User: A tryptophan sits on a helix at the binding site of my target, a DUF4873 domain-containing protein from Streptomyces. What does this surface want from a minibinder?

Target: MSTYQGPATFLVDGVGNATEAELQARASGDGKSWSGWIEASPDVFWKAYRGEELRLRMPDGREGRVVVSDVDPTGFLKVTGGGPAPF

Starting binder: NNEDNPKTLEEIAEVLLKVSNKIWKKLRKLVKKDPEFQSILYDMNSRVIKFLMEIFDAEEKGEVSEKEMKELLKKLRKMRKYQKELVKIVKAAQ

This is the structural model for those sequences.
Amino acid sequence: MSTYQGPATFLVDGVGNATEAELQARASGDGKSWSGWIEASPDVFWKAYRGEELRLRMPDGREGRVVVSDVDPTGFLKVTGGGPAPF
Amino acid sequence: NNEDNPKTLEEIAEVLLKVSNKIWKKLRKLVKKDPEFQSILYDMNSRVIKFLMEIFDAEEKGEVSEKEMKELLKKLRKMRKYQKELVKIVKAAQ
């Protein structure tokens, strides 16, 4: 199991938003099973809920497409990756 | 002035978000120095995010009755009062 904890850029329809992420990828799978929680201000939450394409960009520039799969109303979005983990 | 008397779901969300983001940034900084502000931040986020989800659900339905709009405006007014109290708390803690 790979994990990442730290800063990331959450892209909503190509517009970047700085965030803090806690992500996990399953080591036993095909490398496409990754998910986690990102911190979101109310504005970022609103943009993401209405957005059509969501991506997460790591500090080294690697990216992955995500969908919002759950909401913690205390200020976190659960994101689930659609391809290889970018970490 | 539409900001003082919002008439659409989008305008309600805009009014809500303008103040919420400002408070969010200040509370997030306070939590780093004093973790007791964490519960205040979580409570503010929970109220705002749940209200945004309600607004989003209304937008998805494509129709909002006069009664539903009145209830949303009443909730916005209560949220603005709550946010004014949060501003006082944040200012006193700075």
């Amino acid at each position: 199991m790979s994990t990442y904890q730290g800063p990331a850029t959450f892209l909503v329809d190509g517009v970047g938003n700085a965030t803090e992420a806690e992500l996990q990828a399953r080591a036993s799978g095909d490398g496409k099973s990754w998910s986690g929680w990102i911190e979101a201000s109310p504005d970022v939450f609103w943009k993401a809920y209405r957005g059509e394409e969501l991506r997460l960009r790591m500090p080294d520039g690697r990216e992955g497409r995500v969908v919002v799969s759950d909401v913690d109303p205390t200020g976190f979005l659960k994101v689930t990756g659609g391809g290889p983990a970018p970490f | 002035n539409n900001e003082d008397n919002p008439k659409t779901l989008e305008e309600i969300a805009e009014v809500l978000l303008k103040v919420s983001n400002k408070i969010w940034k200040k509370l997030r900084k306070l939590v780093k120095k004093d973790p007791e502000f964490q519960s205040i931040l979580y409570d503010m986020n929970s109220r705002v995010i749940k209200f945004l989800m309600e607004i989003f659900d209304a937008e998805e339905k494509g129709e909002v009755s006069e009664k539903e709009m009145k209830e949303l405006l009443k909730k916005l007014r209560k949220m603005r009062k709550y946010q004014k109290e949060l501003v006082k708390i944040v200012k006193a803690a700075q």

Model: Two binder helices meet that tryptophan, target Trp46, its neighbors Pro42 and Phe45, and the target loop holding Pro73. All structures and binding effects here are computed, and none of these binders has been made or tested.

User: What do the binder substitutions p.Arg28Leu and p.Leu52Val do?

Model: Binder Arg28 forms a salt bridge with target Glu39, and binder Leu52 lies against target Phe45 and Trp46. The variant is predicted to impair binding greatly. Valine still reaches both rings, but the bridge is gone; lost charge pairing and thinner packing may both contribute.

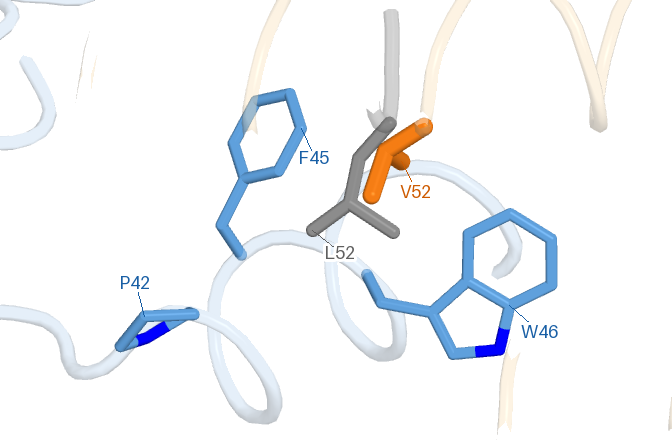
Binder p.Leu52Val, old side chain gray and new orange, with target Pro42, Phe45 and Trp46 in blue. These views use one predicted model apiece and draw its polar contacts as dashes; only those that persist from model to model count as bonds in the text.

User: What about p.Leu17Ile, p.Val48Ile and p.Leu52Asn?

Model: Binder Leu17 and Val48 touch target Pro42, and both leucines meet target Trp46. This set is expected to reduce affinity sharply. Binder Ile48 keeps target Pro42, Ile17 trades it for target Asp43, and Asn52 loses target Phase45's aromatic surface, meaning the Phe45 ring, which probably suits a polar amide poorly.

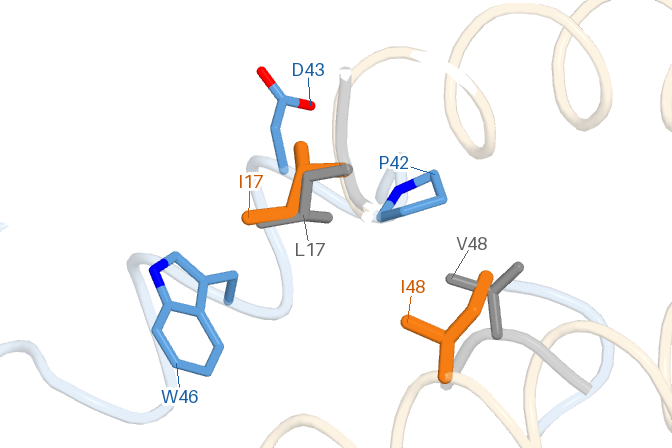
Binder p.Leu17Ile and p.Val48Ile beside target Pro42, Asp43 and Trp46.

User: And p.Arg28Lys, p.Asn45Leu and p.Met53Leu?

Model: The arginine pairs with target Glu39, the asparagine hydrogen-bonds to target Thr74's backbone, and the methionine touches target Phe45. Replacing them is predicted to impair binding. Lysine preserves the bridge and binder Leu53 adds target Tyr49, so the likeliest cost is the hydrogen bond that binder Leu45 cannot make.

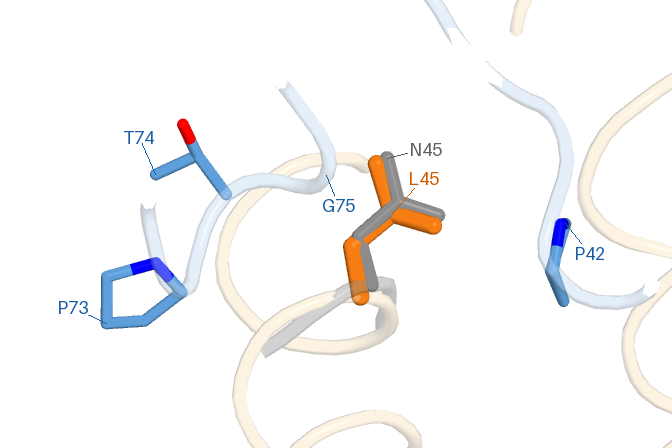
Binder p.Asn45Leu with target Pro42, Pro73, Thr74 and Gly75.

User: How do p.Asn21Lys, p.Trp24Tyr and p.Ile55Val fare?

Model: Binder Asn21 hydrogen-bonds to target Asp43's backbone, Trp24 covers target Glu39, Ser41 and Pro42, and Ile55 meets target Trp46. The variant is expected to enhance affinity and becomes the best design so far. Lysine has no stable partner, tyrosine keeps Ser41 and Pro42, and valine keeps Trp46. Binder Asn45 and Ile49 now reach Pro42, so the smaller side chains may let the helices settle differently.

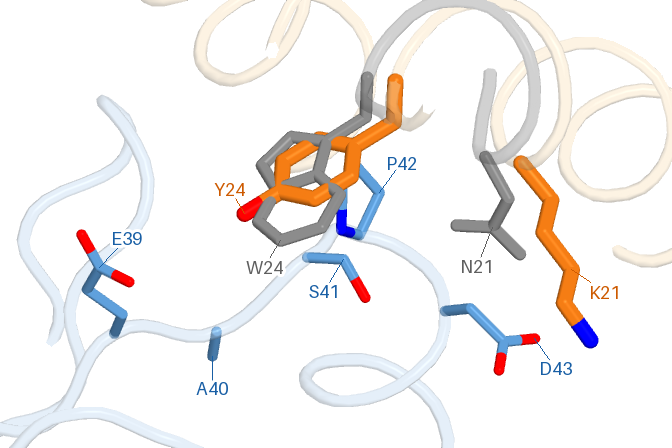
Binder p.Trp24Tyr and p.Asn21Lys along target Glu39 through Asp43.

User: From there, what of p.Tyr24His, p.Leu52Pro and p.Glu59Lys?

Model: Binder Tyr24 and Leu52 share target Pro42, while Glu59 pairs with target Arg50. These substitutions are predicted to impair binding severely, and no reliable bound arrangement emerges. Proline probably disrupts the helix, and lysine may repel Arg50.

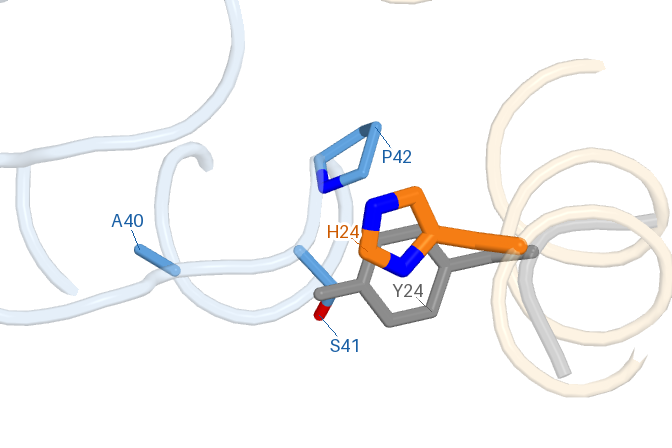
Binder p.Tyr24His, overlaid on the earlier design's pose, near target Ala40, Ser41 and Pro42.

User: What follows from p.Lys50Leu and p.Glu59Gln?

Model: The lysine rests on target Pro73, and the glutamate bridges to target Arg50. The pair is predicted to improve binding, and both carry forward into the best design so far. Leucine keeps Pro73, glutamine meets target Trp46, and binder Glu10 takes over the bridge. Leucine plausibly suits the nonpolar proline ring, though either substitution could be responsible.

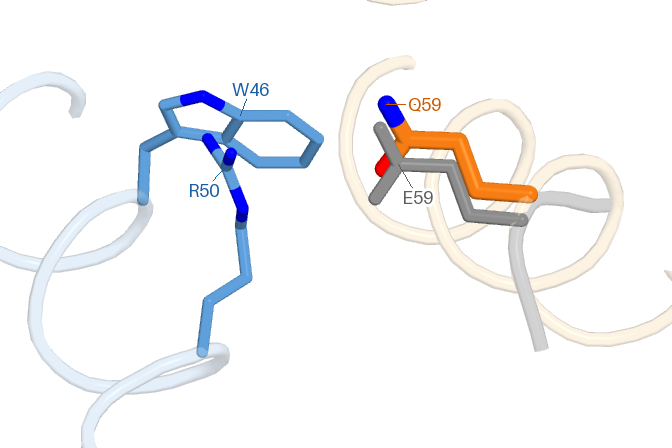
Binder p.Glu59Gln beside target Trp46 and Arg50.

User: How about p.Tyr24Trp, p.Leu50Lys and p.Leu52Val?

Model: The tyrosine touches target Ser41 and Pro42; the leucines cover target Pro73, Phe45 and Trp46. Together the substitutions are expected to reduce affinity greatly. The binder's placement becomes uncertain, so contacts cannot explain why.

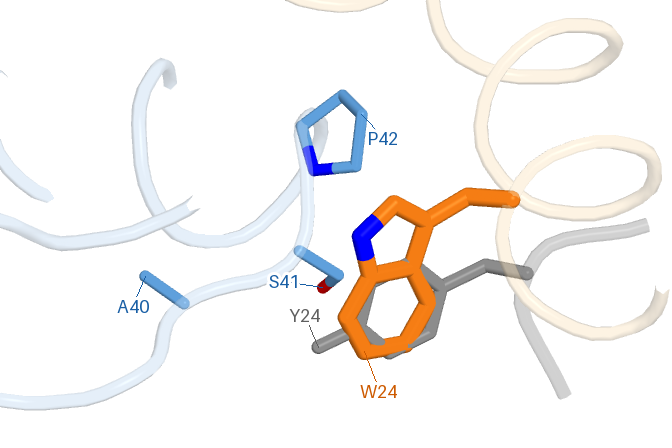
Binder p.Tyr24Trp with target Ala40, Ser41 and Pro42.

User: And p.Tyr24Leu, p.Val48Thr and p.Phe56Val?

Model: Binder Tyr24 and Val48 contact target Pro42, while Phe56 spans target Trp46, Tyr49 and Arg50. This variant is predicted to impair binding markedly. Threonine keeps Pro42, but leucine loses target Ser41, valine loses Arg50, and the bridge to target Glu39 disappears. A new hydrogen bond from binder Glu60 to Tyr49 apparently cannot compensate for the missing rings.

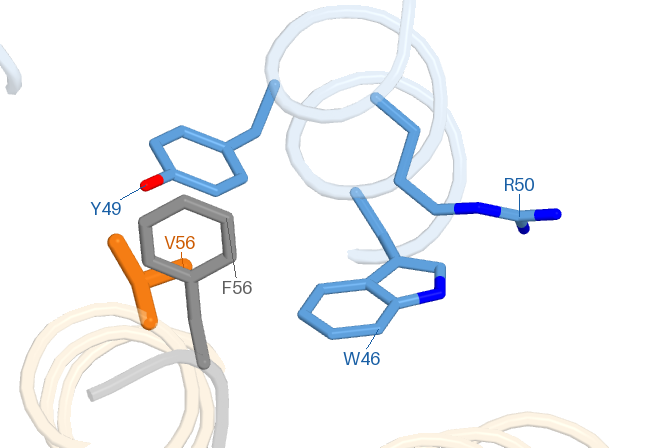
Binder p.Phe56Val against target Trp46, Tyr49 and Arg50.

User: What happens with p.Ala13Lys and p.Tyr42Ala?

Model: Binder Ala13 sits against target Trp46, and Tyr42 against target Thr74 and Phe76. Changing both is expected to reduce affinity steeply. No dependable complex is modelled, but lysine might crowd Trp46 while alanine removes aromatic packing.

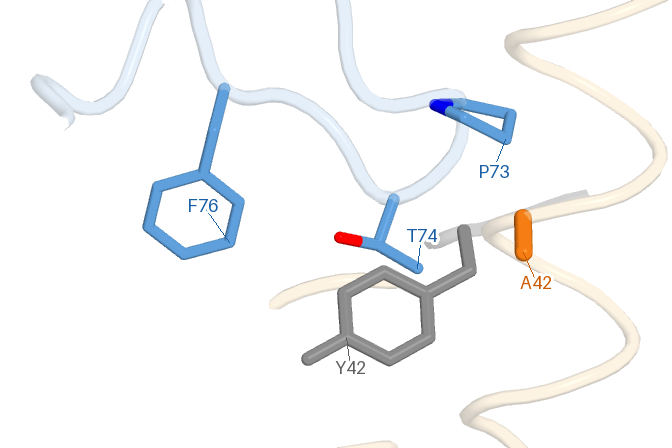
Binder p.Tyr42Ala near target Pro73, Thr74 and Phe76.

User: What about p.Lys21Arg with p.Leu50Tyr?

Model: The lysine only grazes target Asp43, and the leucine lies on target Pro73. The variant is predicted to impair binding. Arginine gains a salt bridge to Asp43 and tyrosine keeps Pro73, but binder Tyr42 leaves target Phe76 and binder Met53 leaves target Tyr49. That lost packing may outweigh the bridge.

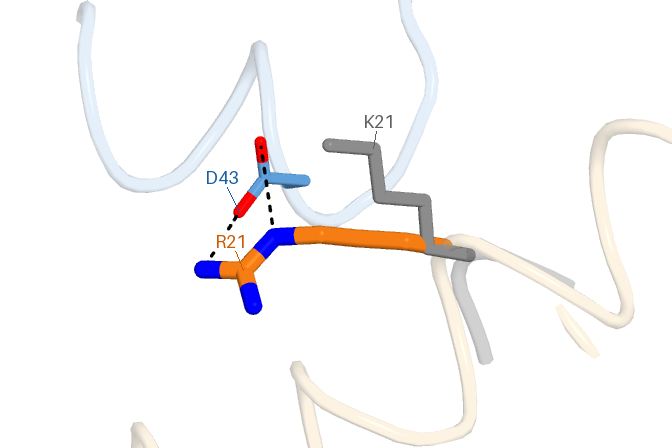
Binder p.Lys21Arg beside target Asp43.

User: How do p.Ile49Trp, p.Leu50Ile and p.Met53Val compare?

Model: Binder Ile49 touches target Pro42, Phe45 and Pro73; the leucine shares Pro73, and the methionine meets target Phe45 and Tyr49. This combination is expected to reduce affinity substantially. Tryptophan reaches further, including target Val71 and Phe76, and valine keeps its partners, but binder Ile50 loses steady contact. The large ring may be too bulky despite its wider reach.

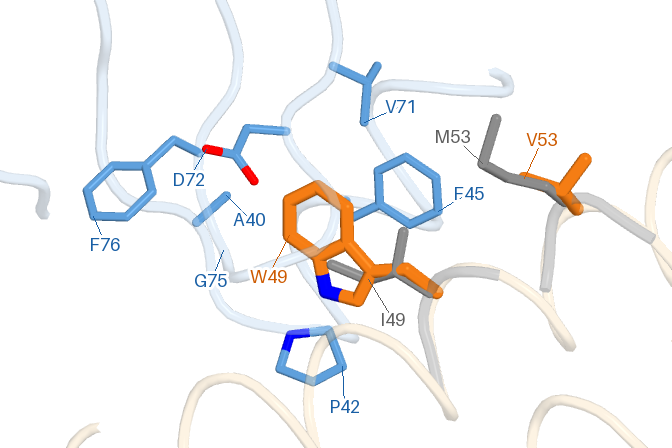
Binder p.Ile49Trp and p.Met53Val among target Pro42, Phe45, Val71 and Phe76.

User: And p.Ala13Phe with p.Leu50Val?

Model: The alanine meets target Trp46, the leucine target Pro73. Their replacement is predicted to impair binding heavily. Phenylalanine still touches Trp46, but valine hardly reaches Pro73 and binder Glu10 loses target Arg50. Extra bulk could be displacing the first helix.

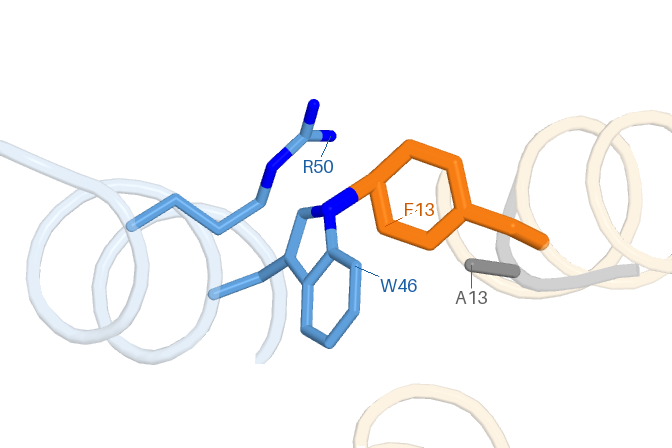
Binder p.Ala13Phe with target Trp46 and Arg50.

User: What if those positions take p.Ala13Arg and p.Leu50Met?

Model: The original partners are again target Trp46 and Pro73, and this pair too is expected to reduce affinity greatly. Both contacts persist, yet binder Glu10 loses its bridge and binder Leu17 leaves target Asp43, again suggesting crowding.

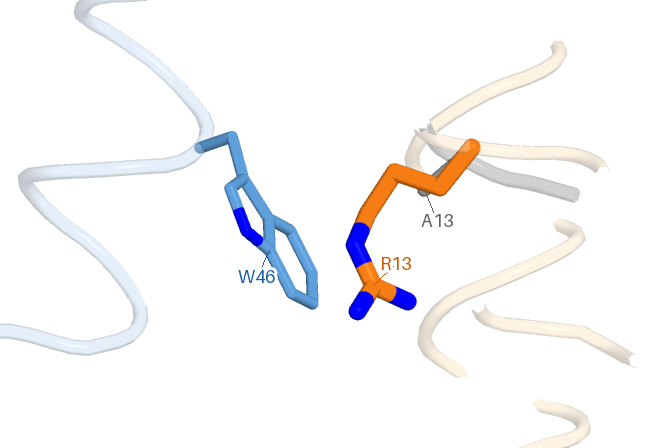
Binder p.Ala13Arg beside target Trp46.

User: What do p.Tyr24Trp, p.Ile49Leu and p.Val55Ile give?

Model: Binder Tyr24 and Ile49 share target Pro42, and Val55 touches target Trp46. The variant is predicted to impair binding strongly. Tryptophan adds target Ala40 and Gly75 and isoleucine keeps Trp46, but leucine retains only target Phe45, and binder Asn45 loses its hydrogen bond. Side-chain shape at binder position 49 may therefore matter.

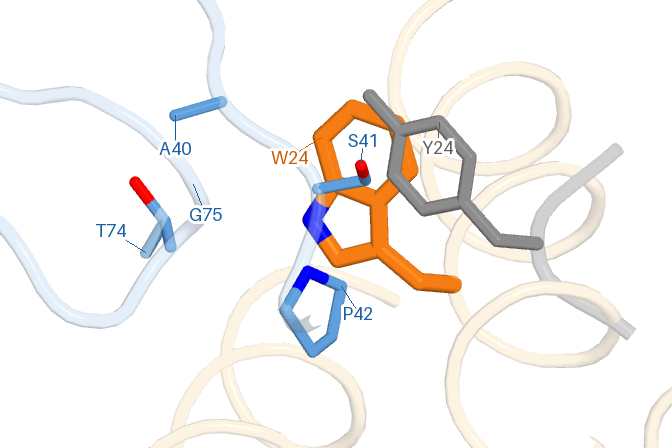
Binder p.Tyr24Trp with target Ala40, Ser41, Pro42, Thr74 and Gly75.

User: How about p.Ala13Ser and p.Lys21Trp?

Model: The alanine contacts target Trp46, while the lysine brushes target Asp43. These substitutions are expected to reduce affinity sharply, leaving no trustworthy placement. Serine is small, so its polarity or the added tryptophan's bulk might be responsible.

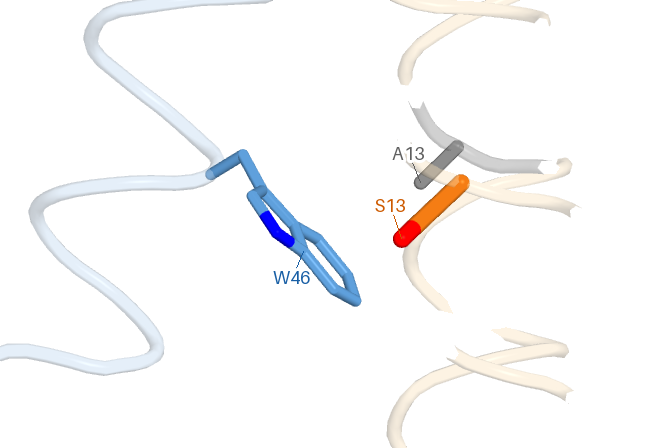
Binder p.Ala13Ser next to target Trp46.

User: And p.Asn2Ser, p.Tyr42Asn and p.Ile49Val?

Model: Binder Asn2, in a loop, has no lasting target contact; the tyrosine covers target Thr74 and Phe76, and the isoleucine target Pro42, Phe45 and Pro73. The set is predicted to impair binding severely. The complex is too uncertain to read, though lost nonpolar packing is plausible.

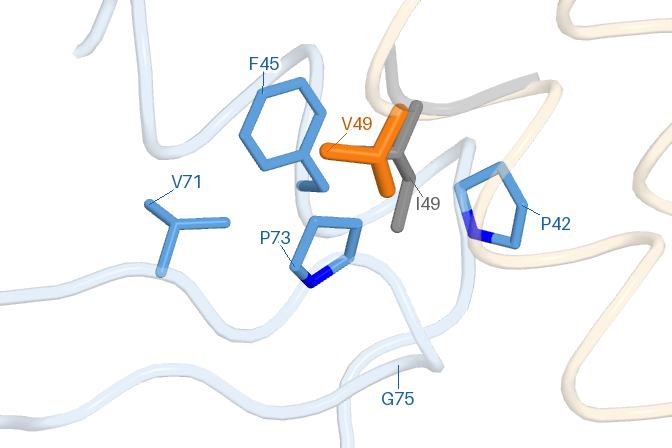
Binder p.Ile49Val, overlaid on the earlier design's pose, near target Pro42, Phe45 and Pro73.

User: Which design comes out best overall?

Model: The one combining p.Asn21Lys, p.Trp24Tyr, p.Lys50Leu, p.Ile55Val and p.Glu59Gln. It is expected to enhance affinity over the start, and its interface is modelled with confidence.

Final binder: NNEDNPKTLEEIAEVLLKVSKKIYKKLRKLVKKDPEFQSILYDMNSRVILFLMEVFDAQEKGEVSEKEMKELLKKLRKMRKYQKELVKIVKAAQ

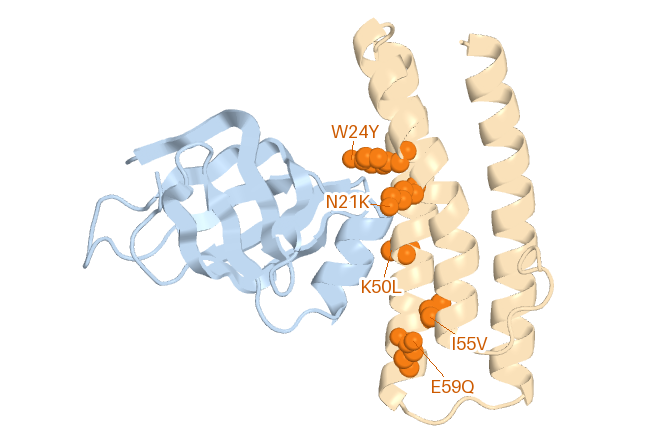
The whole final complex, target pale blue and binder pale orange, with side chains that differ from the start as orange spheres.

User: So what does this target want?

Model: The predictions favor closely fitted nonpolar side chains, although substitutions always come in groups here, so individual preferences are inferred. Around target Phe45 and Trp46, they favor a small Ala13, aliphatic Leu17, Leu52 and Val55, and aromatic Phe56 on the binder. Against target Pro42 and the region from Pro73 to Phe76, they favor binder Tyr24, Tyr42, Ile49 and Leu50, with binder Asn45 supplying a hydrogen bond. Binder Arg28 and Glu10 complement the charges of target Glu39 and Arg50.

They disfavor variants with bulk or polarity at binder position 13, a reshaped Ile49, a shortened, polar or helix-breaking residue at 52, or no ring at 42 or 56. Extra contacts do not ensure better predicted binding when existing packing is lost.